Mutations in a nanobody designed against a bacterial DUF2853 family protein

The target is a bacterial protein of the DUF2853 family, or possibly one domain of it. The site is mostly helical and rich in basic side chains.

Target sequence: MADWAADVKKYAPDADDTVIAGIVKHCGIALQSADSSLVSFSDPAELARVRESFLKKKLGLTEDDASLDAAISSVGAKLAGTSRRNRVTVYYLLADHFGKLSLFG

Starting nanobody sequence: QVKLQESGGGLVQPGESLTLSCAVSVRIESFNFLGWYRQAPGKQREMVASILGVGRLLYLDSVKGRFTVSRDNTKNTVKLQMNSLKPEDTAIYYCNADLGDYLGDYDYWGQGTQVTVSS

The two are predicted to dock like this:
Amino acid sequence: MADWAADVKKYAPDADDTVIAGIVKHCGIALQSADSSLVSFSDPAELARVRESFLKKKLGLTEDDASLDAAISSVGAKLAGTSRRNRVTVYYLLADHFGKLSLFG
Amino acid sequence: QVKLQESGGGLVQPGESLTLSCAVSVRIESFNFLGWYRQAPGKQREMVASILGVGRLLYLDSVKGRFTVSRDNTKNTVKLQMNSLKPEDTAIYYCNADLGDYLGDYDYWGQGTQVTVSS
Repeated sequence: MADWAADVKKYAPDADDTVIAGIVKHCGIALQSADSSLVSFSDPAELARVRESFLKKKLGLTEDDASLDAAISSVGAKLAGTSRRNRVTVYYLLADHFGKLSLFG
Repeated sequence: QVKLQESGGGLVQPGESLTLSCAVSVRIESFNFLGWYRQAPGKQREMVASILGVGRLLYLDSVKGRFTVSRDNTKNTVKLQMNSLKPEDTAIYYCNADLGDYLGDYDYWGQGTQVTVSS
């Protein structure tokens, strides 16, 4: 199935398929449910989890919360043209924003 | 119920080595994060070394080159080799395993093992 990669490439046309596959593997069982395969930008608890669990813990980022939240908002703005914000795409764009794509390749 | 159990802590002299081990009660392949944190008295807990589910390793800068994290999928264990230990490495070391960023409540911690490096 290439639906995850196709969506990433709408926003990052030169995205490396190996990196995308690594992010798909990272998301794991979250991709087996329609609800958990999406990120809700209107849910503060979900955005806090993206900040704490993905940005800080998995990407190893040490920036302050305001800077990390601004990056999350920036990715959300890129995806504002769609109601379905795929977790794979959100995570790809965040990792790209912070220069951390190589963690998944 | 996922259980994590640390072992291998102790009292050592500067420059010596210790190996910490974390036994995990389930298959460790299902986690997207396996790692070690430490907390010294009066300080915030900090990540020391970790293994992402894709196999990439992350290290705290101050331990890079001295500590090595690894896993044994057959024995369901995560290990931390700590070489060239310094007094500032004195802390309680905690094993941590995380099933996913979305799932929230699947962040599991061990009880901790004390490492003391004499000054």

Numbering is sequential along each chain and follows no antibody scheme. The site includes the target's Lys25, His26, Arg49, Lys57 and Lys58, together with nonpolar residues such as Ile29, Phe54 and Leu103. All mutations are in the nanobody, and each design is compared with the template, the best design so far. The structures and effects described here are model predictions, with no experimental test behind them.

Design 1. Asp101→Tyr replaces a CDR3 residue that forms a salt bridge with target Lys58, hydrogen-bonds to target His26 and Ser53, and packs against these and target Phe54 and Tyr91. The mutation is predicted to impair binding severely. No reliable complex emerges, probably because this enclosed position suits a small, negatively charged side chain.

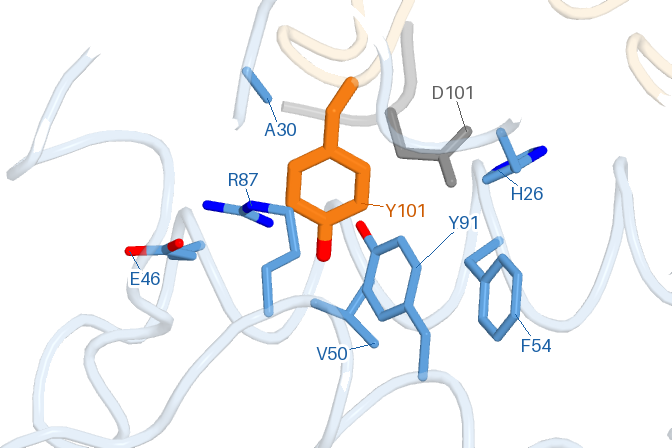
Asp101→Tyr overlaid on the template pose, with the old side chain gray, the new one orange, and target residues including His26, Phe54 and Tyr91 blue. Only one of the repeated predictions is pictured each time, with dashes for its possible hydrogen bonds; the text counts only contacts that most of the models share.

Design 2. Phe33→Trp + Asp101→Gln alters the same aspartate and a CDR1 ring that rests on target Lys57 and Lys58. This design is far inferior by the score, and its placement is uncertain. Glutamine can hydrogen-bond but cannot form the salt bridge, a plausible cause, although the larger ring may also contribute.

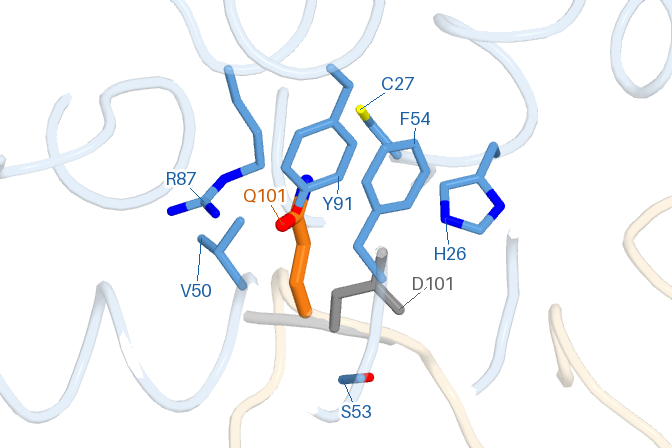
Asp101→Gln overlaid on the template pose, near target His26, Ser53, Phe54 and Tyr91.

Design 3. Asn32→Ser + Phe33→Met + Gly104→Ile changes CDR1 and CDR3. Asn32 hydrogen-bonds to target Lys58 and the His26 backbone, Phe33 lies on target Lys57 and Lys58, and Gly104 only grazes target Arg49. A much weaker binder is expected. With no dependable pose, lost CDR1 contacts cannot be distinguished from a stiffened CDR3 as the cause.

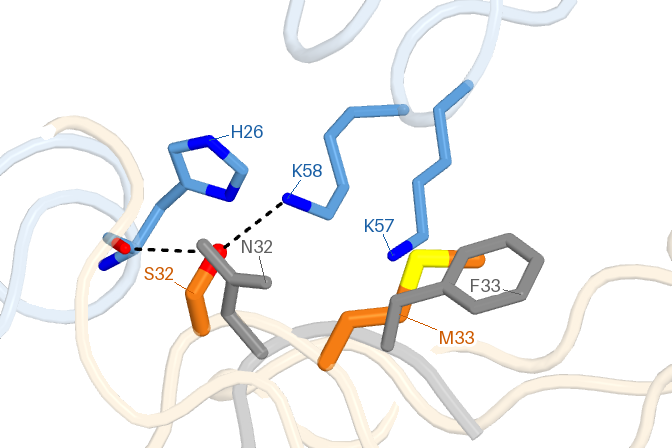
Asn32→Ser and Phe33→Met, with target His26, Lys57 and Lys58.

Design 4. Asp101→Asn + Tyr102→Asp shifts the negative charge one place along CDR3, away from its salt bridge with target Lys58. Tyr102 packs against target Ala30, Ser36 and Arg87, and its backbone hydrogen-bonds to target Arg49. The pair is predicted to diminish binding sharply, leaving no credible pose. A nearby charge apparently cannot make up for losing both the original aspartate and the ring.

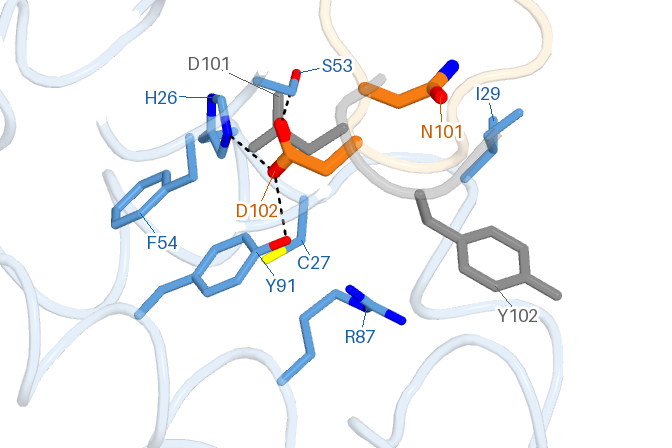
Asp101→Asn and Tyr102→Asp, with target His26, Ser53, Arg87 and Tyr91.

Design 5. Gly53→Ile + Gly100→Ala adds side chains in CDR2 and CDR3, where the glycines scarcely reach target Lys25 and Ser53, respectively. The combination is predicted to improve binding and becomes the template. Ile53 packs against target Lys25 and His26, and Ala100 against target Ile29, while Asp101 loses contact with target Phe54. The added nonpolar contact may explain the gain, though neither mutation is tested alone.

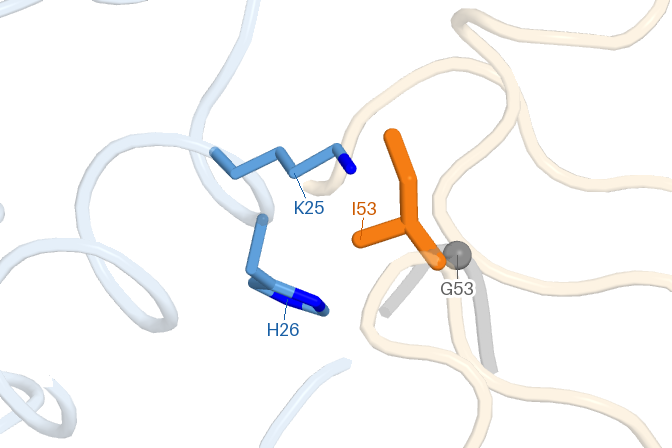
Gly53→Ile, with target Lys25 and His26.

Design 6. Asn32→Ser + Ala100→Asp + Leu103→Tyr replaces a hydrogen-bonding partner of target His26 and Lys58, the alanine on target Ile29, and a CDR3 leucine that brushes target Ala45 and Arg49. By the score, the result is markedly inferior. Tyr103 packs against and hydrogen-bonds to target Ser36, but Ser32 keeps only the bond to target Lys58. Asp100 sits against target Ile29, which Leu99 no longer contacts. Losing the His26 bonds and placing a charge on a nonpolar surface are both plausible costs.

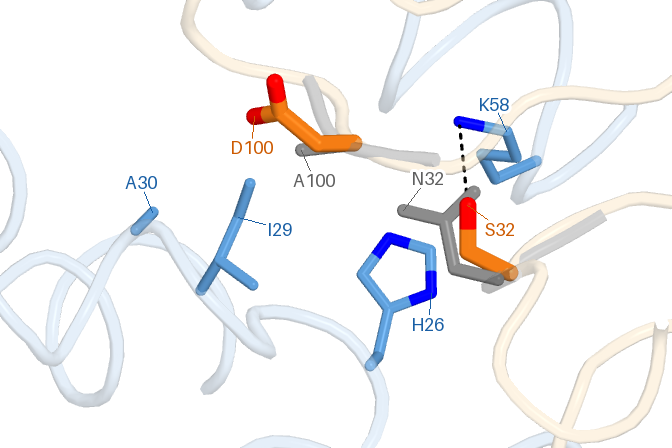
Asn32→Ser and Ala100→Asp, with target His26, Ile29 and Lys58.

Design 7. Asp98→Trp + Asp101→Gln + Leu103→Ser lies wholly in CDR3. Asp98 forms salt bridges with target Lys57 and Lys58, Asp101 pairs with the latter, and Leu103 makes only marginal contact. This design is expected to be a far weaker binder and has no convincing placement. Removing the acids that face these lysines is the likeliest reason.

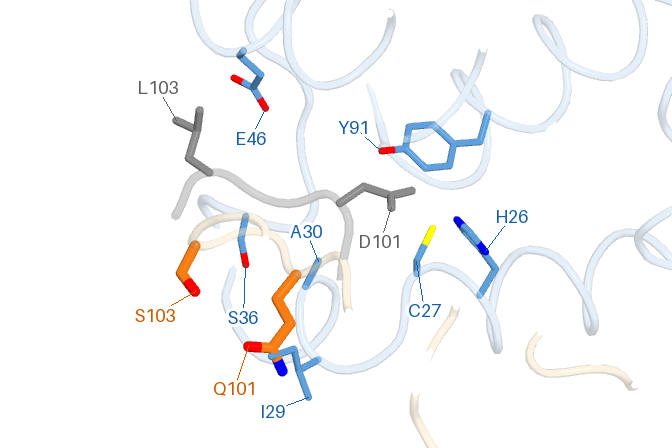
Asp101→Gln and Leu103→Ser overlaid on the template pose, near target His26, Ser36, Glu46 and Tyr91.

Design 8. Asn32→Lys + Asp101→Phe + Asp107→Tyr changes two partners of target His26 and Lys58, along with the CDR3 aspartate that pairs with target Lys57. Together the mutations are predicted to impair binding greatly, and the pose is unresolved. Each makes the nanobody more positive, which probably disfavors a lysine-rich site.

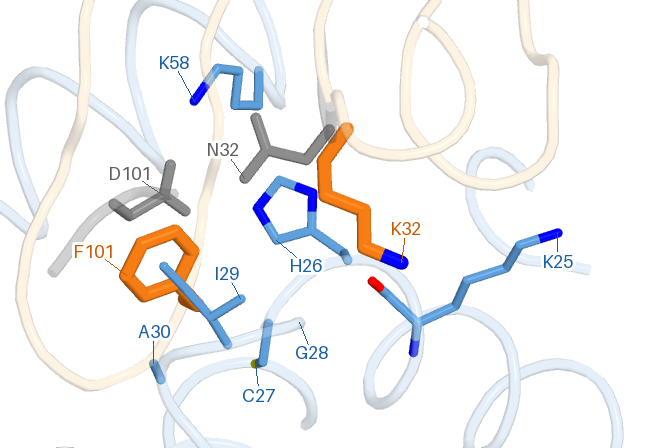
Asn32→Lys and Asp101→Phe overlaid on the template pose, near target Lys25, His26 and Lys58.

Design 9. Arg56→Leu + Tyr102→Leu + Asp107→Tyr spans CDR2 and CDR3. Arg56 packs on target Leu103 and hydrogen-bonds to the target's Ser102 backbone, Tyr102 rests on target Ser36, and Asp107 pairs with target Lys57. The design is much inferior by the score, with no trustworthy complex. The lost salt bridge may matter, but its effect cannot be separated from the others.

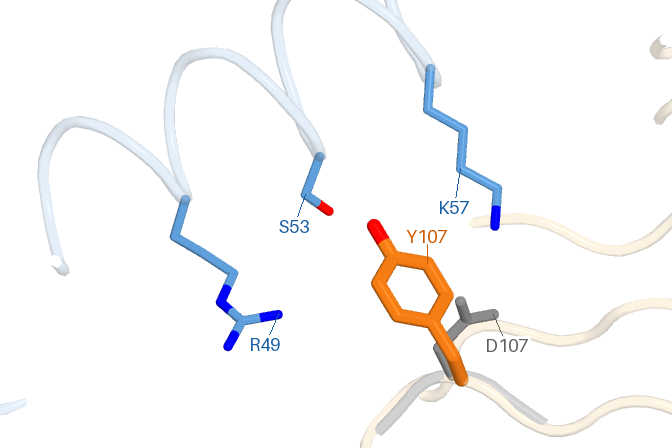
Asp107→Tyr overlaid on the template pose, near target Arg49, Ser53 and Lys57.

Design 10. Ile28→Leu + Arg56→His + Leu58→Arg combines a CDR1 position lacking steady contact with two in CDR2. Arg56 engages target Ser102 and Leu103, and Leu58 lightly touches target Lys58 and Leu103. A stronger binder is expected, and all three mutations enter the template. Leu28 stays clear of the target, while His56 keeps the packing on target Leu103 without the hydrogen bond. Arg58 hydrogen-bonds to the backbone of target Lys57 and Lys58. Carbonyls near a helix end suit arginine, so this is a plausible source of the gain.

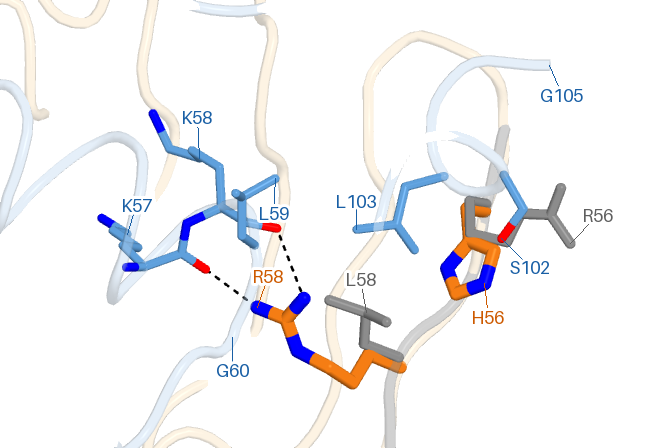
Leu58→Arg and Arg56→His, with target Lys57, Lys58, Ser102 and Leu103.

Design 11. Arg58→Lys + Asp107→Tyr alters the arginine bonded to the backbone of target Lys57 and Lys58 and the aspartate paired with the former. The change is predicted to diminish binding steeply, and no reliable pose remains. Lysine keeps the charge but lacks arginine's broad hydrogen-bonding group. The lost salt bridge could equally be responsible.

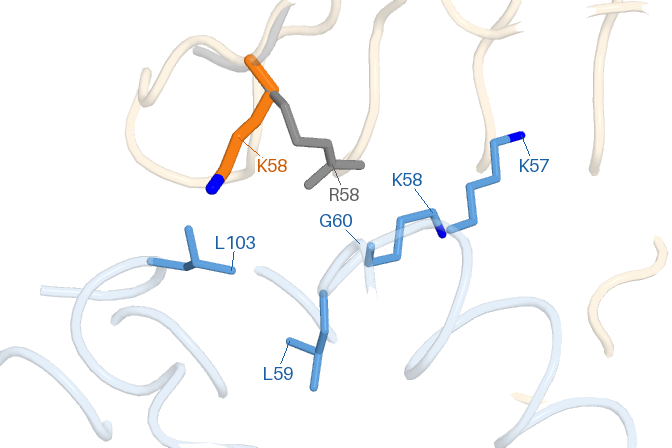
Arg58→Lys overlaid on the template pose, near target Lys57, Lys58 and Gly60.

Design 12. Leu103→Asp changes a CDR3 residue that just reaches target Arg49. This single mutation is predicted to boost binding and is carried forward. Asp103 is just as loosely engaged with that arginine, so the contacts do not explain the gain. General attraction to the basic site or removal of an exposed leucine may play a part.

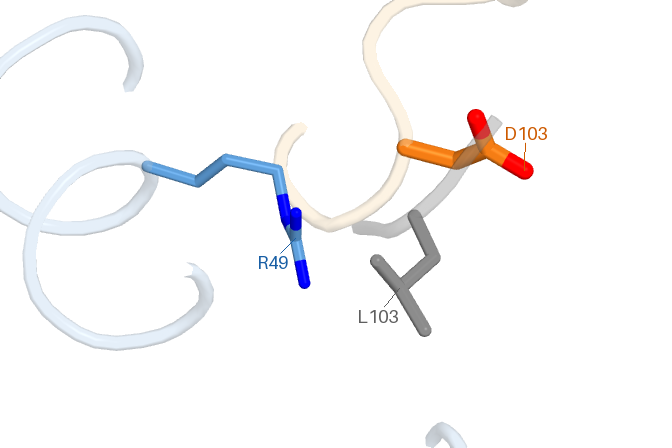
Leu103→Asp, with target Arg49.

Design 13. Leu57→Arg + Leu99→Pro + Asp103→Pro affects three peripheral positions. Leu57 in CDR2 has no steady contact, while Leu99 and Asp103 skim target Ile29 and Arg49, respectively. The design is superior by the score and becomes the template. Pro103 packs against target Glu46 and Arg49, whereas Arg57 and Pro99 make no lasting contact. Arg58 gains packing on target Gly60, Asp98 on target Lys57, and the Ala100 backbone hydrogen-bonds to target Lys58. Tyr37, Ile53 and Ala100 lose their packing on target Lys57, His26 and Ile29, respectively. The prolines may hold CDR3 in a favorable shape, and position 103 evidently need not be acidic.

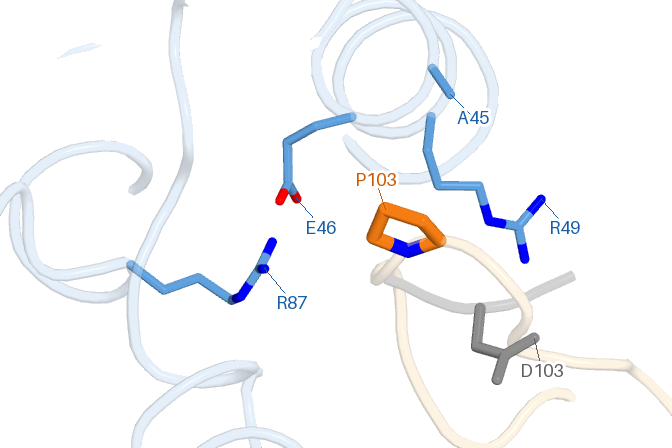
Asp103→Pro, with target Ala45, Glu46, Arg49 and Arg87.

Design 14. Asn96→Gln + Asp105→Phe changes CDR3 residues that form a hydrogen bond with target Lys57 and a salt bridge with target Arg49, respectively. Predicted binding is essentially unchanged, and the template stays. Gln96 preserves the hydrogen bond, while Phe105 packs on target Ile29 and Ala30 and bonds to target Arg49 through its backbone. Contacts of Arg58, Ala100 and Tyr102 also shift. The new packing may roughly offset the lost salt bridge.

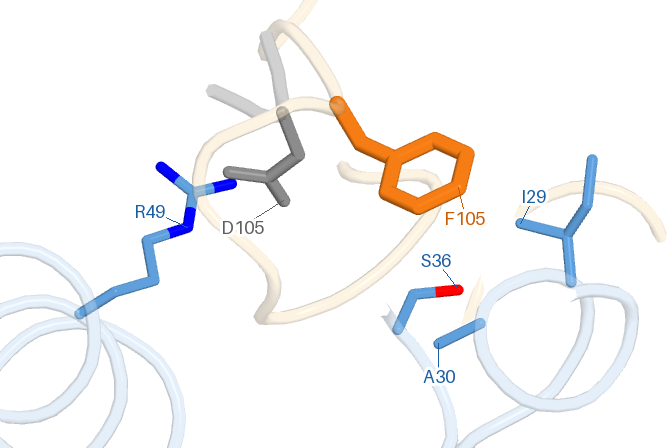
Asp105→Phe, with target Ile29, Ala30, Ser36 and Arg49.

Design 15. Ile53→Thr + Arg58→Lys + Tyr102→Asn replaces residues that contact, in turn, target Lys25, target Lys57, Lys58 and Gly60, and target Ala30, Ser36 and Arg49. This is expected to be a much weaker binder, and its position on the target is indeterminate. Reduced packing and the loss of arginine's bonding geometry may both contribute.

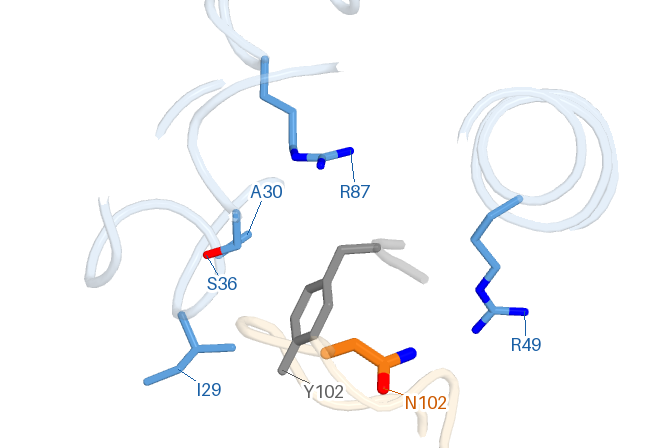
Tyr102→Asn overlaid on the template pose, near target Ala30, Ser36, Arg49 and Arg87.

Design 16. Phe33→Glu + Asp105→Glu changes the ring on target Lys57 and Lys58 and the salt-bridge partner of target Arg49. The pair is predicted to impair binding substantially. Glu33 forms a salt bridge with target Lys57 and still touches target Lys58, but Glu105 holds target Arg49 only through its backbone. Leu52, Arg58 and Asn96 lose contacts with target Lys58, Gly60 and Lys57, respectively. The lysines' nonpolar stems may favor a ring here over another charge.

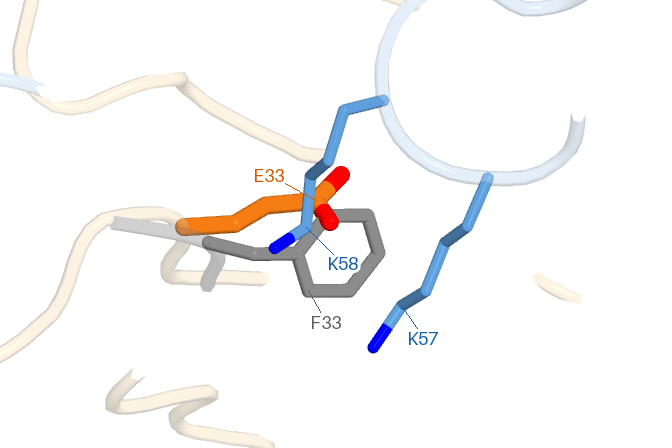
Phe33→Glu, with target Lys57 and Lys58.

Design 17. Val54→Thr + His56→Leu + Ala100→Gln alters a CDR2 valine packed on target Gly22 and Phe104, the histidine on target Leu103, and the alanine whose backbone bonds to target Lys58. The score rates the design far inferior, and no dependable pose is obtained. A hydroxyl in a nonpolar contact or crowding at position 100 could be responsible.

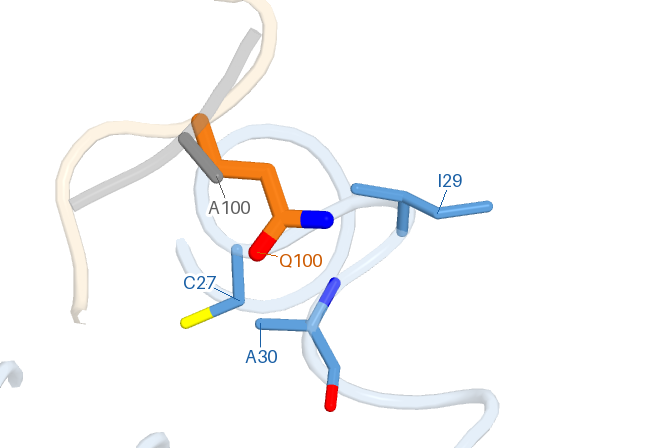
Ala100→Gln overlaid on the template pose, near target Cys27, Ile29 and Ala30.

Design 18. Asn32→Thr + Asp98→Gln + Asp101→Asn changes three partners of target Lys58. Asn32 and Asp101 also bond to target His26, and Asp98 pairs with target Lys57. The mutations are predicted to diminish binding drastically, leaving the pose uncertain. Neutral amides probably cannot replace the aspartates' salt bridges.

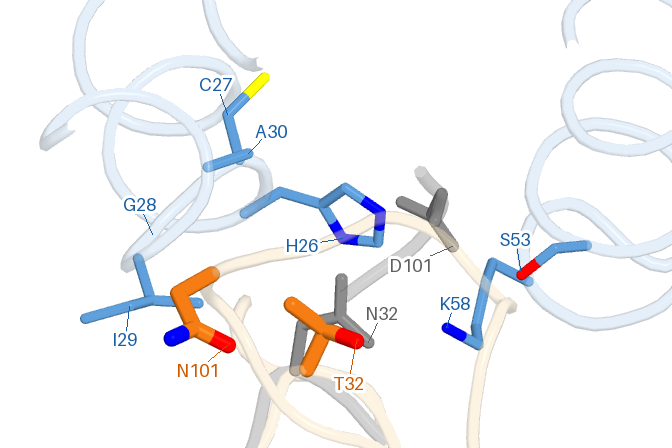
Asp101→Asn and Asn32→Thr overlaid on the template pose, near target His26, Ser53 and Lys58.

The best overall is design 13, which is far superior to the start by the score and has a confidently modelled interface. It carries Ile28→Leu + Gly53→Ile + Arg56→His + Leu57→Arg + Leu58→Arg + Leu99→Pro + Gly100→Ala + Leu103→Pro.

Final nanobody sequence: QVKLQESGGGLVQPGESLTLSCAVSVRLESFNFLGWYRQAPGKQREMVASILIVGHRRYLDSVKGRFTVSRDNTKNTVKLQMNSLKPEDTAIYYCNADPADYPGDYDYWGQGTQVTVSS

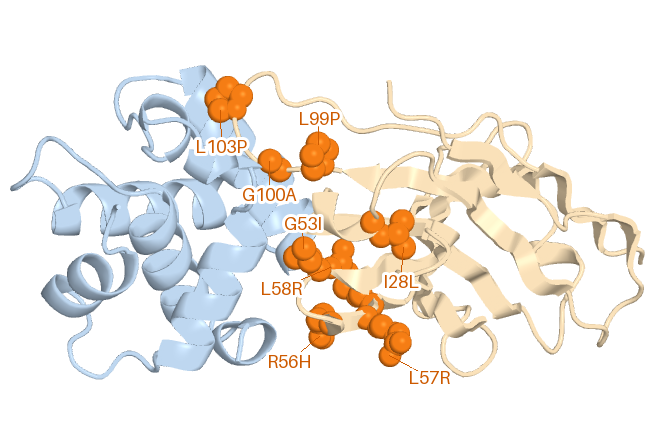
The whole final complex, with the target pale blue, the nanobody pale orange, and side chains that differ from the start as orange spheres.

For this target, the predictions favor a binder that surrounds its Lys57 and Lys58 with acids (Asp98, Asp101, Asp107), amides (Asn32, Asn96) and a ring (Phe33). Asp101, which also bonds to target His26 and Ser53, has the firmest support: every design replacing it fares far worse, including the single mutant. Evidence for the others comes from their contacts and from combined mutations.

Around this core, the predictions favor nonpolar Ile53 and Val54 against target Lys25, Gly22 and Phe104, Arg58 reaching the target backbone, a small residue at position 100, and Tyr102 against target Ala30 and Ser36. Position 103 does better with aspartate than leucine, and better again with proline as part of a combined change. Position 105 appears able to trade its salt bridge for aromatic packing. The predictions argue against neutralizing the core aspartates, disrupting the bonds from Asn32 to target His26, or adding acids at the expense of packing side chains simply because the site is basic.